Biochemist: The site on this polyhydroxyalkanoic acid system protein from Burkholderiales poses a mixed problem. Greasy side chains, L70, L71, F74 and I78, with Y32 nearby, want to be buried, while charged ones, E31, R47, R84 and R85, want partners. A binder has to satisfy both kinds at once. Here are the two chains.
Target sequence: MADIRIARAHGLPVSRAKAAAQAAAEDLAREYALTSHWKGNTLHFQRGGVRGWIEVSPSQIALEIHLGFLLKAFKNSIEQSIGRRLEEVLAQNK
Starting binder sequence: SEEEELDNLEVTLRVLRALRRNHRRDGGLARSIRKMARAAKRAASKVPSERARYLKREFEKLLR

Folding the sequences together gives this model.
């Protein structure tokens, strides 16, 4: 079971939502030293026991994250920060 | 492996720094971050490498 699950409606064409997710992933990869790759409309990421995915669908962006043992105690704070970041990214790309 | 452990510690460090930055007024979280930083510093001390020494010093900064 994922430690964090988030979904947000985006109201964008799929290509624009995917471009927004790519830009956010590049920023996050630099900030958190994560490796990522696209498989279709799903961005997979992993490093240091953190792994997950971001799926871009026609109506929403959804993500699931599995946290390493050291970070599980922080899942609520991490989820709050990610939710705010996702909302900011979607607002910037309307 | 040693590289996987150091990767785990590095990701942990970066997340803790971001949480402290983004939740400055949360004293409970600050205490939890310091507790984790102490545990992570102990883990880094078991690895005899320059990357581990760097990570140890960075976790020490979270304790201030």
């Amino acid at each position: 079971m994922a430690d964090i699950r988030i979904a947000r409606a985006h109201g964008l064409p799929v290509s624009r939502a995917k471009a927004a997710a790519q830009a956010a992933a590049e920023d996050l990869a630099r900030e958190y030293a994560l490796t990522s790759h696209w498989k279709g409309n799903t961005l997979h990421f992993q490093r240091g026991g953190v792994r997950g995915w971001i799926e871009v669908s026609p109506s929403q962006i959804a993500l699931e994250i599995h946290l390493g043992f050291l970070l599980k105690a922080f899942k609520n704070s991490i989820e709050q920060s990610i939710g705010r970041r996702l909302e900011e990214v979607l607002a910037q790309n309307k | 492996s040693e590289e996987e452990e150091l990767d785990n510690l590095e990701v942990t460090l970066r997340v803790l720094r971001a949480l402290r930055r983004n939740h400055r007024r949360d004293g409970g979280l600050a205490r939890s971050i310091r507790k984790m930083a102490r545990a992570a510093k102990r883990a880094a001390s078991k690895v005899p490498s320059e990357r581990a020494r760097y990570l140890k010093r960075e976790f020490e900064k979270l304790l201030r």

Structural biologist: Every structure and every verdict on binding here is computed, not measured, so whether any design really binds is unknown. The starting binder is a small protein of 64 residues in three helices. Helix 1 does most of the work: its V15 sits against the target's Y32, L71 and I78, its L19 against F74, S77 and I78, and its D7 and E10 pair with R47. Helix 2 adds L29, S32, I33 and M36 around F74.

Biochemist: Take three swaps together: V to R at position 15, L to R at position 29 and S to Y at position 32. V15 lies on Y32, L71 and I78; L29 covers F74 and S77; S32 rests on F74. What happens?

Structural biologist: The trio is predicted to diminish binding severely, so the starting design stays. The model settles on no reliable placement, so the new contacts can't be read. A likely factor is that two arginines bring charge to places where greasy side chains were buried.

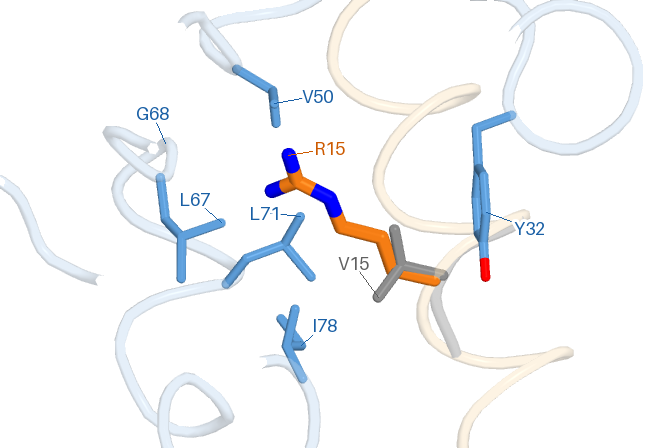
V to R at position 15, with the old side chain gray, the new one orange and target residues including Y32, L71 and I78 blue. Here and below, any dashes link polar atoms that lie close in one sampled model; the discussion ignores those that don't recur across predictions.

Biochemist: Next, all in helix 1: R to Q at position 14, L to H at position 16 and L to R at position 19. R14 hydrogen-bonds to the target backbone at R30 and E31 and lies on Y32 and A33. L16 meets F74, and L19 meets F74, S77 and I78.

Structural biologist: This version ranks far lower than the best design so far, which is kept. Again the predicted complex is too uncertain to give contacts. Polar or charged groups replacing two leucines beside F74 probably contribute, though the swaps can't be separated.

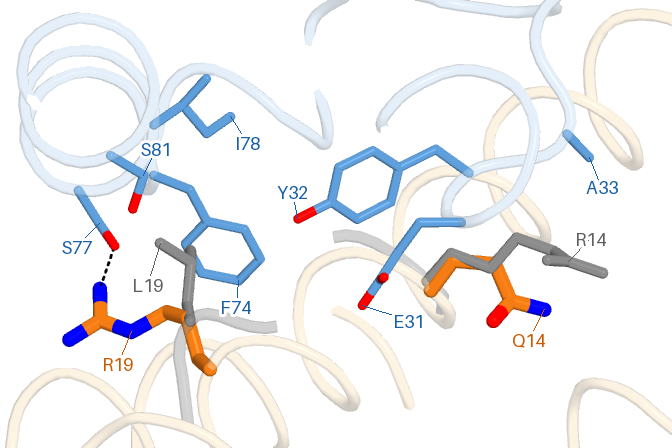
R to Q at position 14 and L to R at position 19, near target residues E31, Y32, F74 and I78.

Biochemist: Now a gentler-looking set in helix 1: T to L at position 12, R to Q at position 14 and L to I at position 19. T12 sits on L70; R14 and L19 have the contacts just described.

Structural biologist: It is predicted to bind much more weakly, and none of it is carried forward. L12 only grazes L70 and L71. Q14 keeps Y32 but loses A33 and the backbone hydrogen bonds, and I19 keeps F74 and I78 but not S77. Glutamine is shorter than arginine and uncharged, which may explain part of the loss.

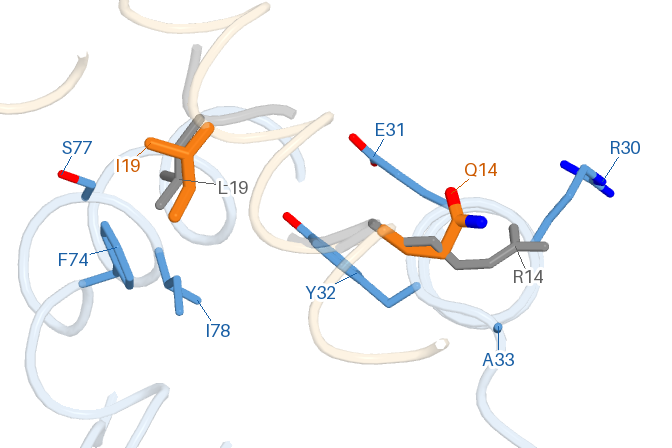
R to Q at position 14 and L to I at position 19, with target residues R30, E31, Y32, F74 and I78.

Biochemist: The next step swaps L to N at position 9, A to P at position 18 and L to F at position 29. L9 has only a light touch on L70, A18 lies against Y32, and L29, in helix 2, covers F74 and S77.

Structural biologist: The combination is predicted to be highly damaging, and the best design so far is unchanged. No trustworthy pose emerges. Proline fits poorly inside a helix, so P18 may disturb helix 1 itself, but the other two swaps could matter as well.

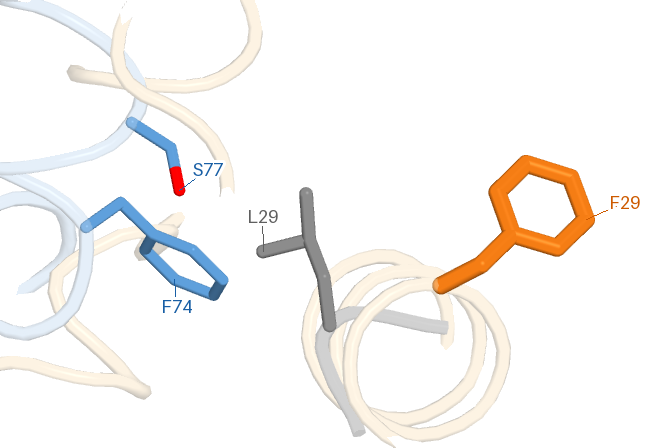
L to F at position 29, laid onto the earlier design's pose beside target residues F74 and S77.

Biochemist: What about V to F at position 15, L to S at position 19 and L to V at position 29? The old residues are the greasy ones facing Y32, L71, F74, S77 and I78.

Structural biologist: Predicted binding falls sharply, and the swaps are dropped. The binder's position can't be modelled with confidence. Small, polar S19 would cover far less greasy surface than leucine, while F15 is much bulkier than valine; either could contribute.

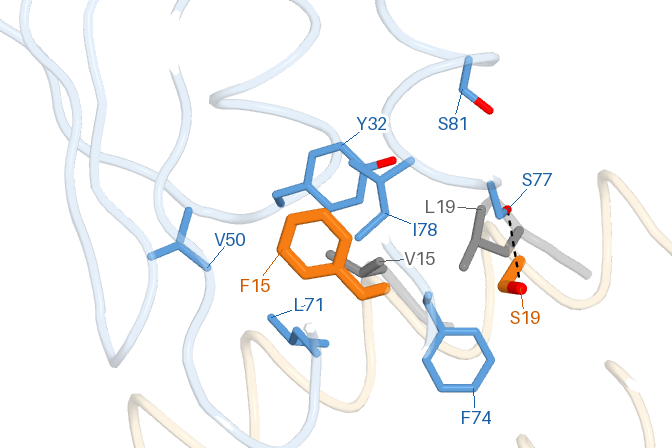
V to F at position 15 and L to S at position 19, near target residues Y32, L71, F74 and I78.

Biochemist: Then N to K at position 8, L to M at position 16 and L to V at position 19, all in helix 1. N8 sits on G48, L16 on F74, and L19 on F74, S77 and I78.

Structural biologist: This one also ranks far lower, so the starting design remains the reference. K8 still meets G48 and M16 still meets F74, but V19 has only slight contact with its old neighbors. Valine is smaller than leucine, which probably leaves that pocket less well filled.

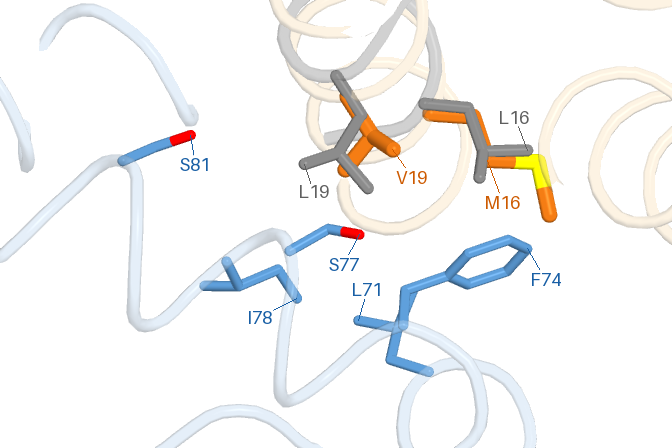
L to V at position 19 and L to M at position 16, with target residues L71, F74, S77 and I78.

Biochemist: Consider L to Y at position 9 in helix 1, with S to M at position 32 and M to R at position 36 in helix 2. L9 grazes L70, S32 touches F74, and M36 lies on L70 and F74.

Structural biologist: Together they are predicted to boost binding, and all three are carried forward in a new best design so far. Y9 now sits firmly on L70, M32 reaches A73 as well as F74, and R36 keeps both of its neighbors while its side chain hydrogen-bonds to the backbone of L70. Larger side chains at 9 and 32 probably cover more greasy surface, but the gain belongs to the set.

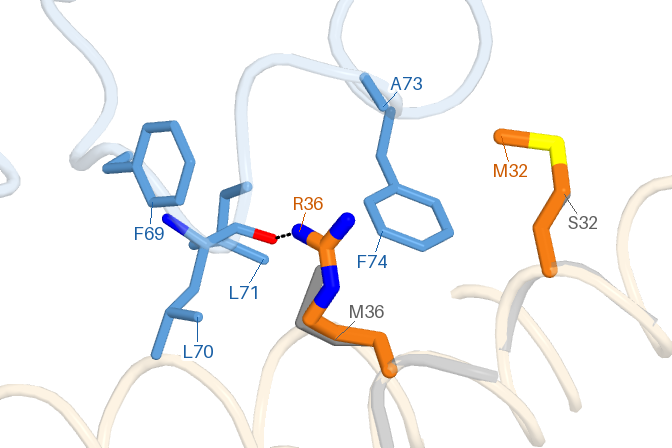
M to R at position 36 and S to M at position 32, around target residues L70, A73 and F74.

Biochemist: On that new background, try D to S at position 7, R to Y at position 14 and L to M at position 16. D7 lies on R47 and forms a salt bridge with it; R14 has its backbone hydrogen bonds and its packing on Y32 and A33; L16 touches F74.

Structural biologist: The set is predicted to bind far more weakly, so it is discarded. Y14 keeps Y32 and A33 but not the hydrogen bonds, M16 holds F74, and S7 merely brushes G48. Serine has no charge to offer R47, a plausible part of the loss.

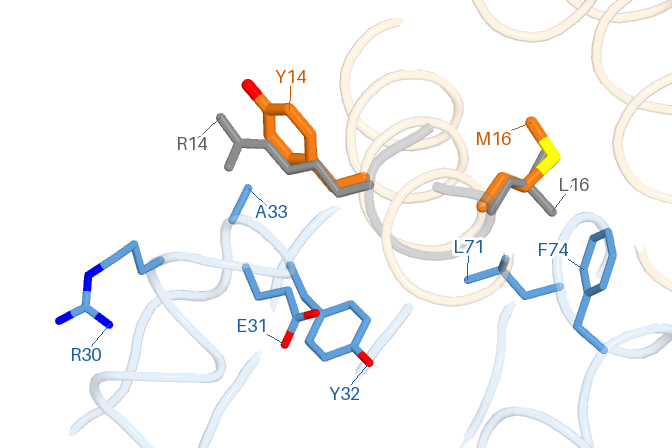
R to Y at position 14 and L to M at position 16, with target residues R30, E31, Y32, A33 and F74.

Biochemist: E to D at position 4, T to N at position 12 and R to Y at position 51 come next. E4 has no lasting contact, T12 sits on L70, and R51, in helix 3, lies near the target's R47, like charge facing like.

Structural biologist: Predicted affinity drops by a wide margin, and the design reverts. N12 actually touches both L70 and L71, and Y51 relieves the like-charge pairing. Yet E10 loses its salt bridge with R47, and R14 loses its hydrogen bond at R30. Polar asparagine suits two leucines poorly, but the contacts don't fully account for so large a drop.

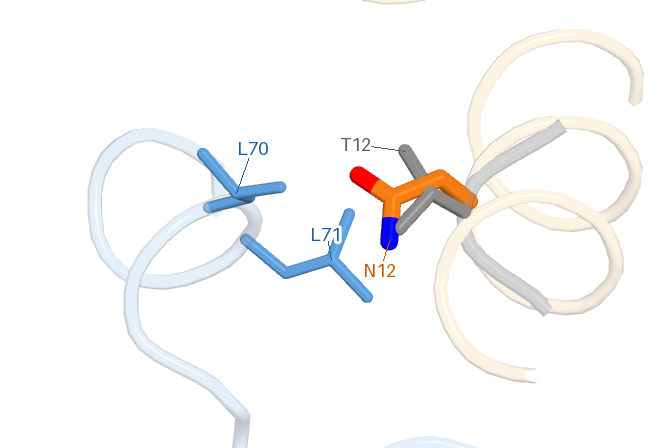
T to N at position 12, beside target residues L70 and L71.

Biochemist: Now Y to R at position 9, E to D at position 10 and T to R at position 12. Y9 and T12 both lie on L70, and E10 pairs with R47.

Structural biologist: The result ranks lower, and Y9, E10 and T12 stay. D10 keeps the salt bridge, and R12 covers L70 and L71, but R9 has no steady contact and R36 loses its hydrogen bond at L70. Two added positive charges near R47's side of the site may be unhelpful, and R14 now lies close to R47.

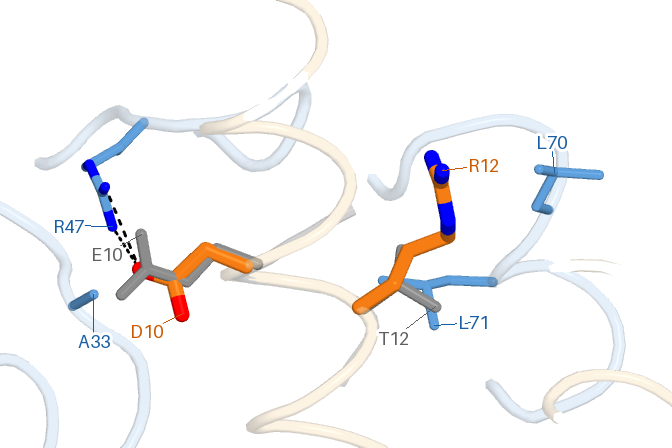
T to R at position 12 and E to D at position 10, near target residues R47, L70 and L71.

Biochemist: What if N becomes F at position 8, T becomes L at position 12 and R becomes K at position 21? N8 touches G48, T12 touches L70, and R21 has a salt bridge with E31.

Structural biologist: The trio is predicted to diminish binding, and isn't kept. F8 gains L70 alongside G48, but Y9 loses L70, and L12 shifts to L71. K21 makes no steady contact; lysine is also positive but shorter than arginine, which may be why E31 goes unpaired.

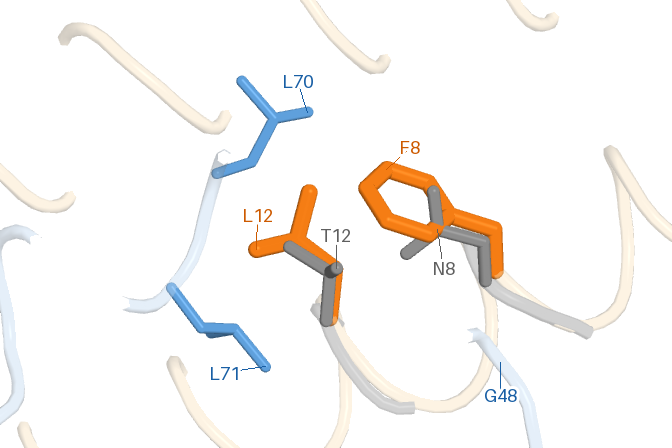
N to F at position 8 and T to L at position 12, with target residues G48, L70 and L71.

Biochemist: D to R at position 7, Y to M at position 9 and R to G at position 36: here the salt bridge with R47, the packing on L70, and the R36 contacts with L70 and F74 are all in play.

Structural biologist: Predicted binding is much weaker, so all three are rejected. R7 only skims G48, while M9 and G36 hold nothing steadily. Glycine has no side chain to replace arginine's contacts, and R7 brings positive charge toward positive R47, so the loss likely has more than one source.

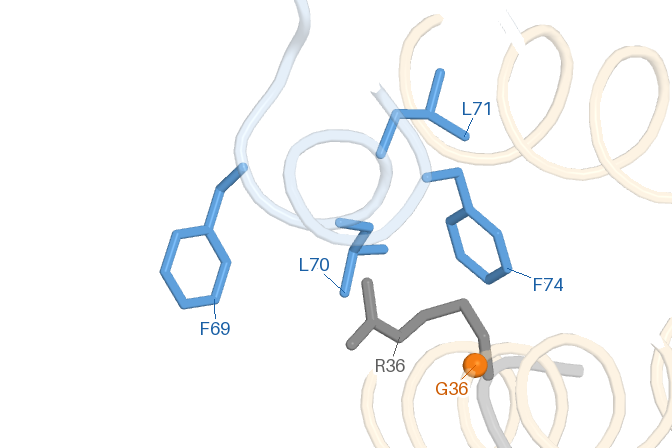
R to G at position 36, near target residues F69, L70, L71 and F74.

Biochemist: Next, E to L at position 10, R to H at position 14 and R to E at position 51. E10 pairs with R47, R14 holds the backbone at R30 and E31 along with Y32 and A33, and R51 faces R47 as a like charge.

Structural biologist: This version is predicted to be tolerated, with binding essentially unchanged, but it isn't adopted. H14 still lies on Y32 and A33 without the hydrogen bonds, L10 barely reaches R47, and E51 has no steady contact. Removing a like charge may offset the lost pairing, though that balance is a guess.

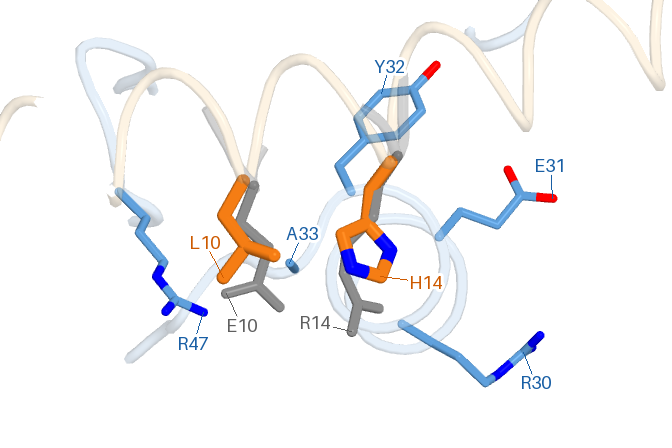
R to H at position 14 and E to L at position 10, with target residues R30, E31, Y32, A33 and R47.

Biochemist: Then E to D at position 4, R to L at position 14 and L to Y at position 19. E4 makes no steady contact; R14 and L19 keep their familiar ones.

Structural biologist: The set is predicted to be severely damaging, and the best design so far stands. The model gives no dependable pose. Leucine can't replace arginine's charge, and tyrosine is bulkier than the leucine beside F74, S77 and I78; both are possible causes.

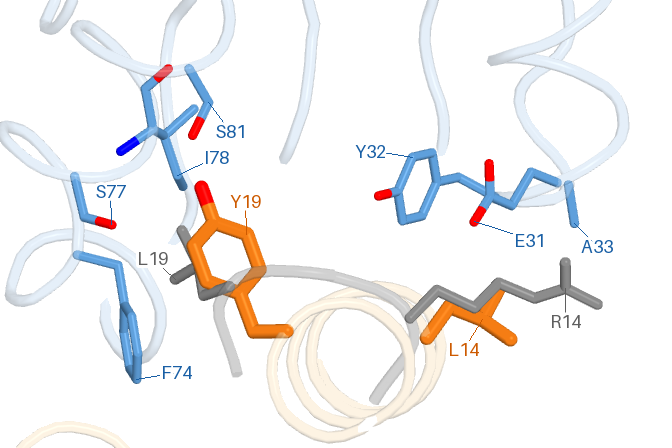
L to Y at position 19 and R to L at position 14, near target residues E31, Y32, F74 and I78.

Biochemist: Try D to E at position 7, L to E at position 16 and M to K at position 32. D7 pairs with R47, L16 meets F74, and M32 meets A73 and F74.

Structural biologist: It ranks far below the best design so far, which is retained. E7 keeps the salt bridge, E16 still touches F74, and K32 even adds a side-chain hydrogen bond to the backbone of A73. But E10 loses R47. Charged groups against greasy F74 are the likelier problem, at 16, at 32 or both.

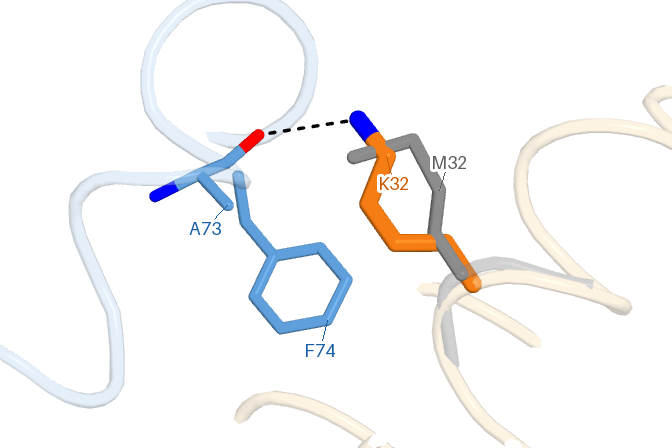
M to K at position 32, beside target residues A73 and F74.

Biochemist: R to E at position 14, H to T at position 23 and M to L at position 32. H23, in the loop after helix 1, lies on S77 and hydrogen-bonds to S81; R14 and M32 are as before.

Structural biologist: Predicted binding drops heavily, and the swaps are abandoned. E14 keeps only Y32, T23 has no steady contact, and L32 holds F74 but not A73. Reversing the charge near the target's E31 probably hurts, although the other losses may add to it.

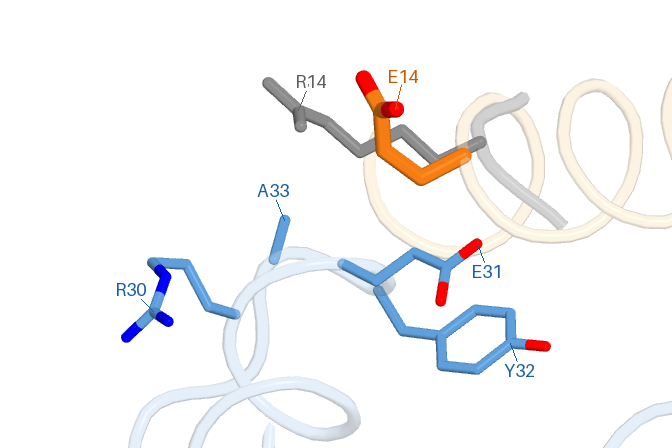
R to E at position 14, with target residues R30, E31, Y32 and A33.

Biochemist: A to S at position 18, N to E at position 22 and H to F at position 23 form the next set. A18 lies on Y32, N22 lightly touches S81 and R84, and H23 has its contacts with S77 and S81.

Structural biologist: This combination is predicted to be advantageous, and all three swaps are carried forward. S18 keeps Y32 and hydrogen-bonds to E31 and R85; E22 forms a salt bridge with R84 and a hydrogen bond with S81; F23 spreads over S77, Q80 and S81. A negative charge facing R84 is a sensible contributor, but the three aren't isolated.

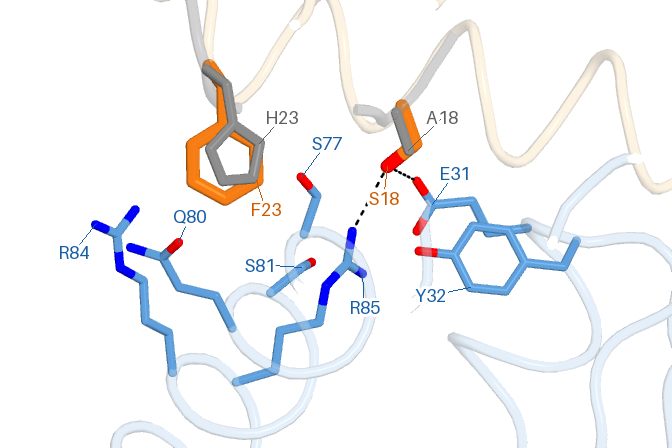
H to F at position 23 and A to S at position 18, around target residues E31, Y32, S77, S81 and R85.

Biochemist: From there, R to Y at position 14, L to F at position 16 and S to E at position 18. R14 now also touches E31, L16 lies on L71 and F74, and S18 has its new hydrogen bonds.

Structural biologist: The set is predicted to bind more weakly, so R14, L16 and S18 remain. F16 keeps both neighbors, but Y14 retains only Y32, and E18 swaps its hydrogen bonds for a like charge near E31. That repulsion is a likely contributor.

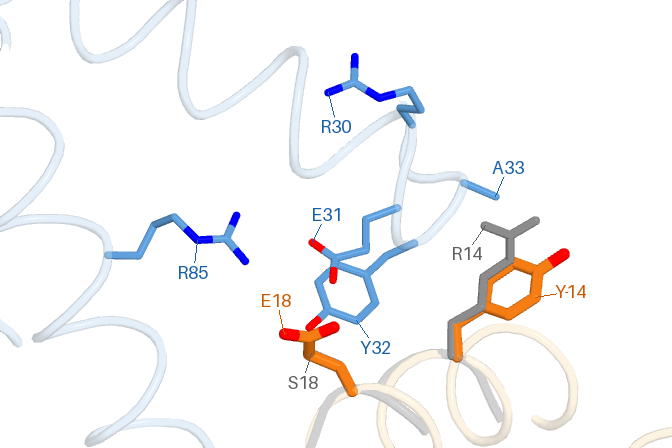
R to Y at position 14 and S to E at position 18, near target residues R30, E31, Y32 and R85.

Biochemist: So which design comes out on top overall?

Structural biologist: The one carrying Y9, S18, E22, F23, M32 and R36, which ranks higher than the starting design.
Final binder sequence: SEEEELDNYEVTLRVLRSLRREFRRDGGLARMIRKRARAAKRAASKVPSERARYLKREFEKLLR

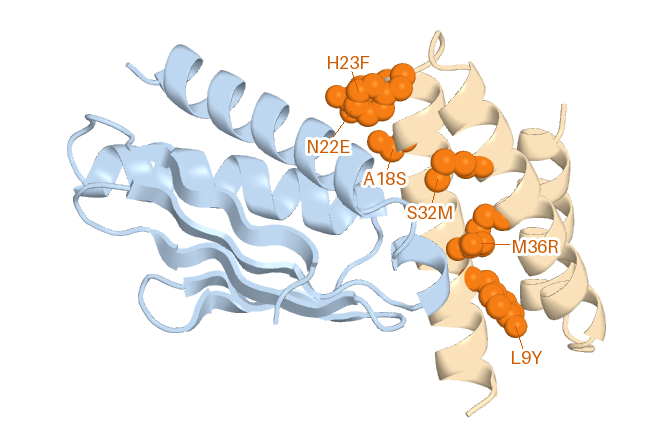
The whole final complex, target pale blue and binder pale orange, with the side chains that differ from the start as orange spheres.

Biochemist: What does this target want from a binder?

Structural biologist: The predictions favor a greasy core on helix 1, with V15 and L19 against Y32, L71, F74 and I78. Every set that alters either one falls far behind, even when L19 becomes isoleucine or valine, though other swaps always come along. L16 belongs to the same face; no replacement there appears in a better design, but methionine and phenylalanine keep the F74 contact, so its need for leucine is less certain. On helix 2, L29 and M32 cover F74, and the predictions favor keeping charge away from them.

Biochemist: And the polar positions?

Structural biologist: Position 14 favors arginine, which reaches the target's backbone at R30 and E31. Glutamine, leucine, glutamate and tyrosine all appear in weaker sets, while histidine appears in one that holds level. Near R47, an acid at position 7 looks sensible and a positive charge there looks risky; E10 seems less critical, since leucine sits there in the level set. Serine at 18, glutamate at 22 facing R84, and phenylalanine at 23 are favored as a group, as are Y9, M32 and R36. The things to avoid are charge in the greasy core, proline within helix 1, and acids beside E31. Since swaps always arrive together, these are predicted preferences for a whole surface, not proven rules for single residues.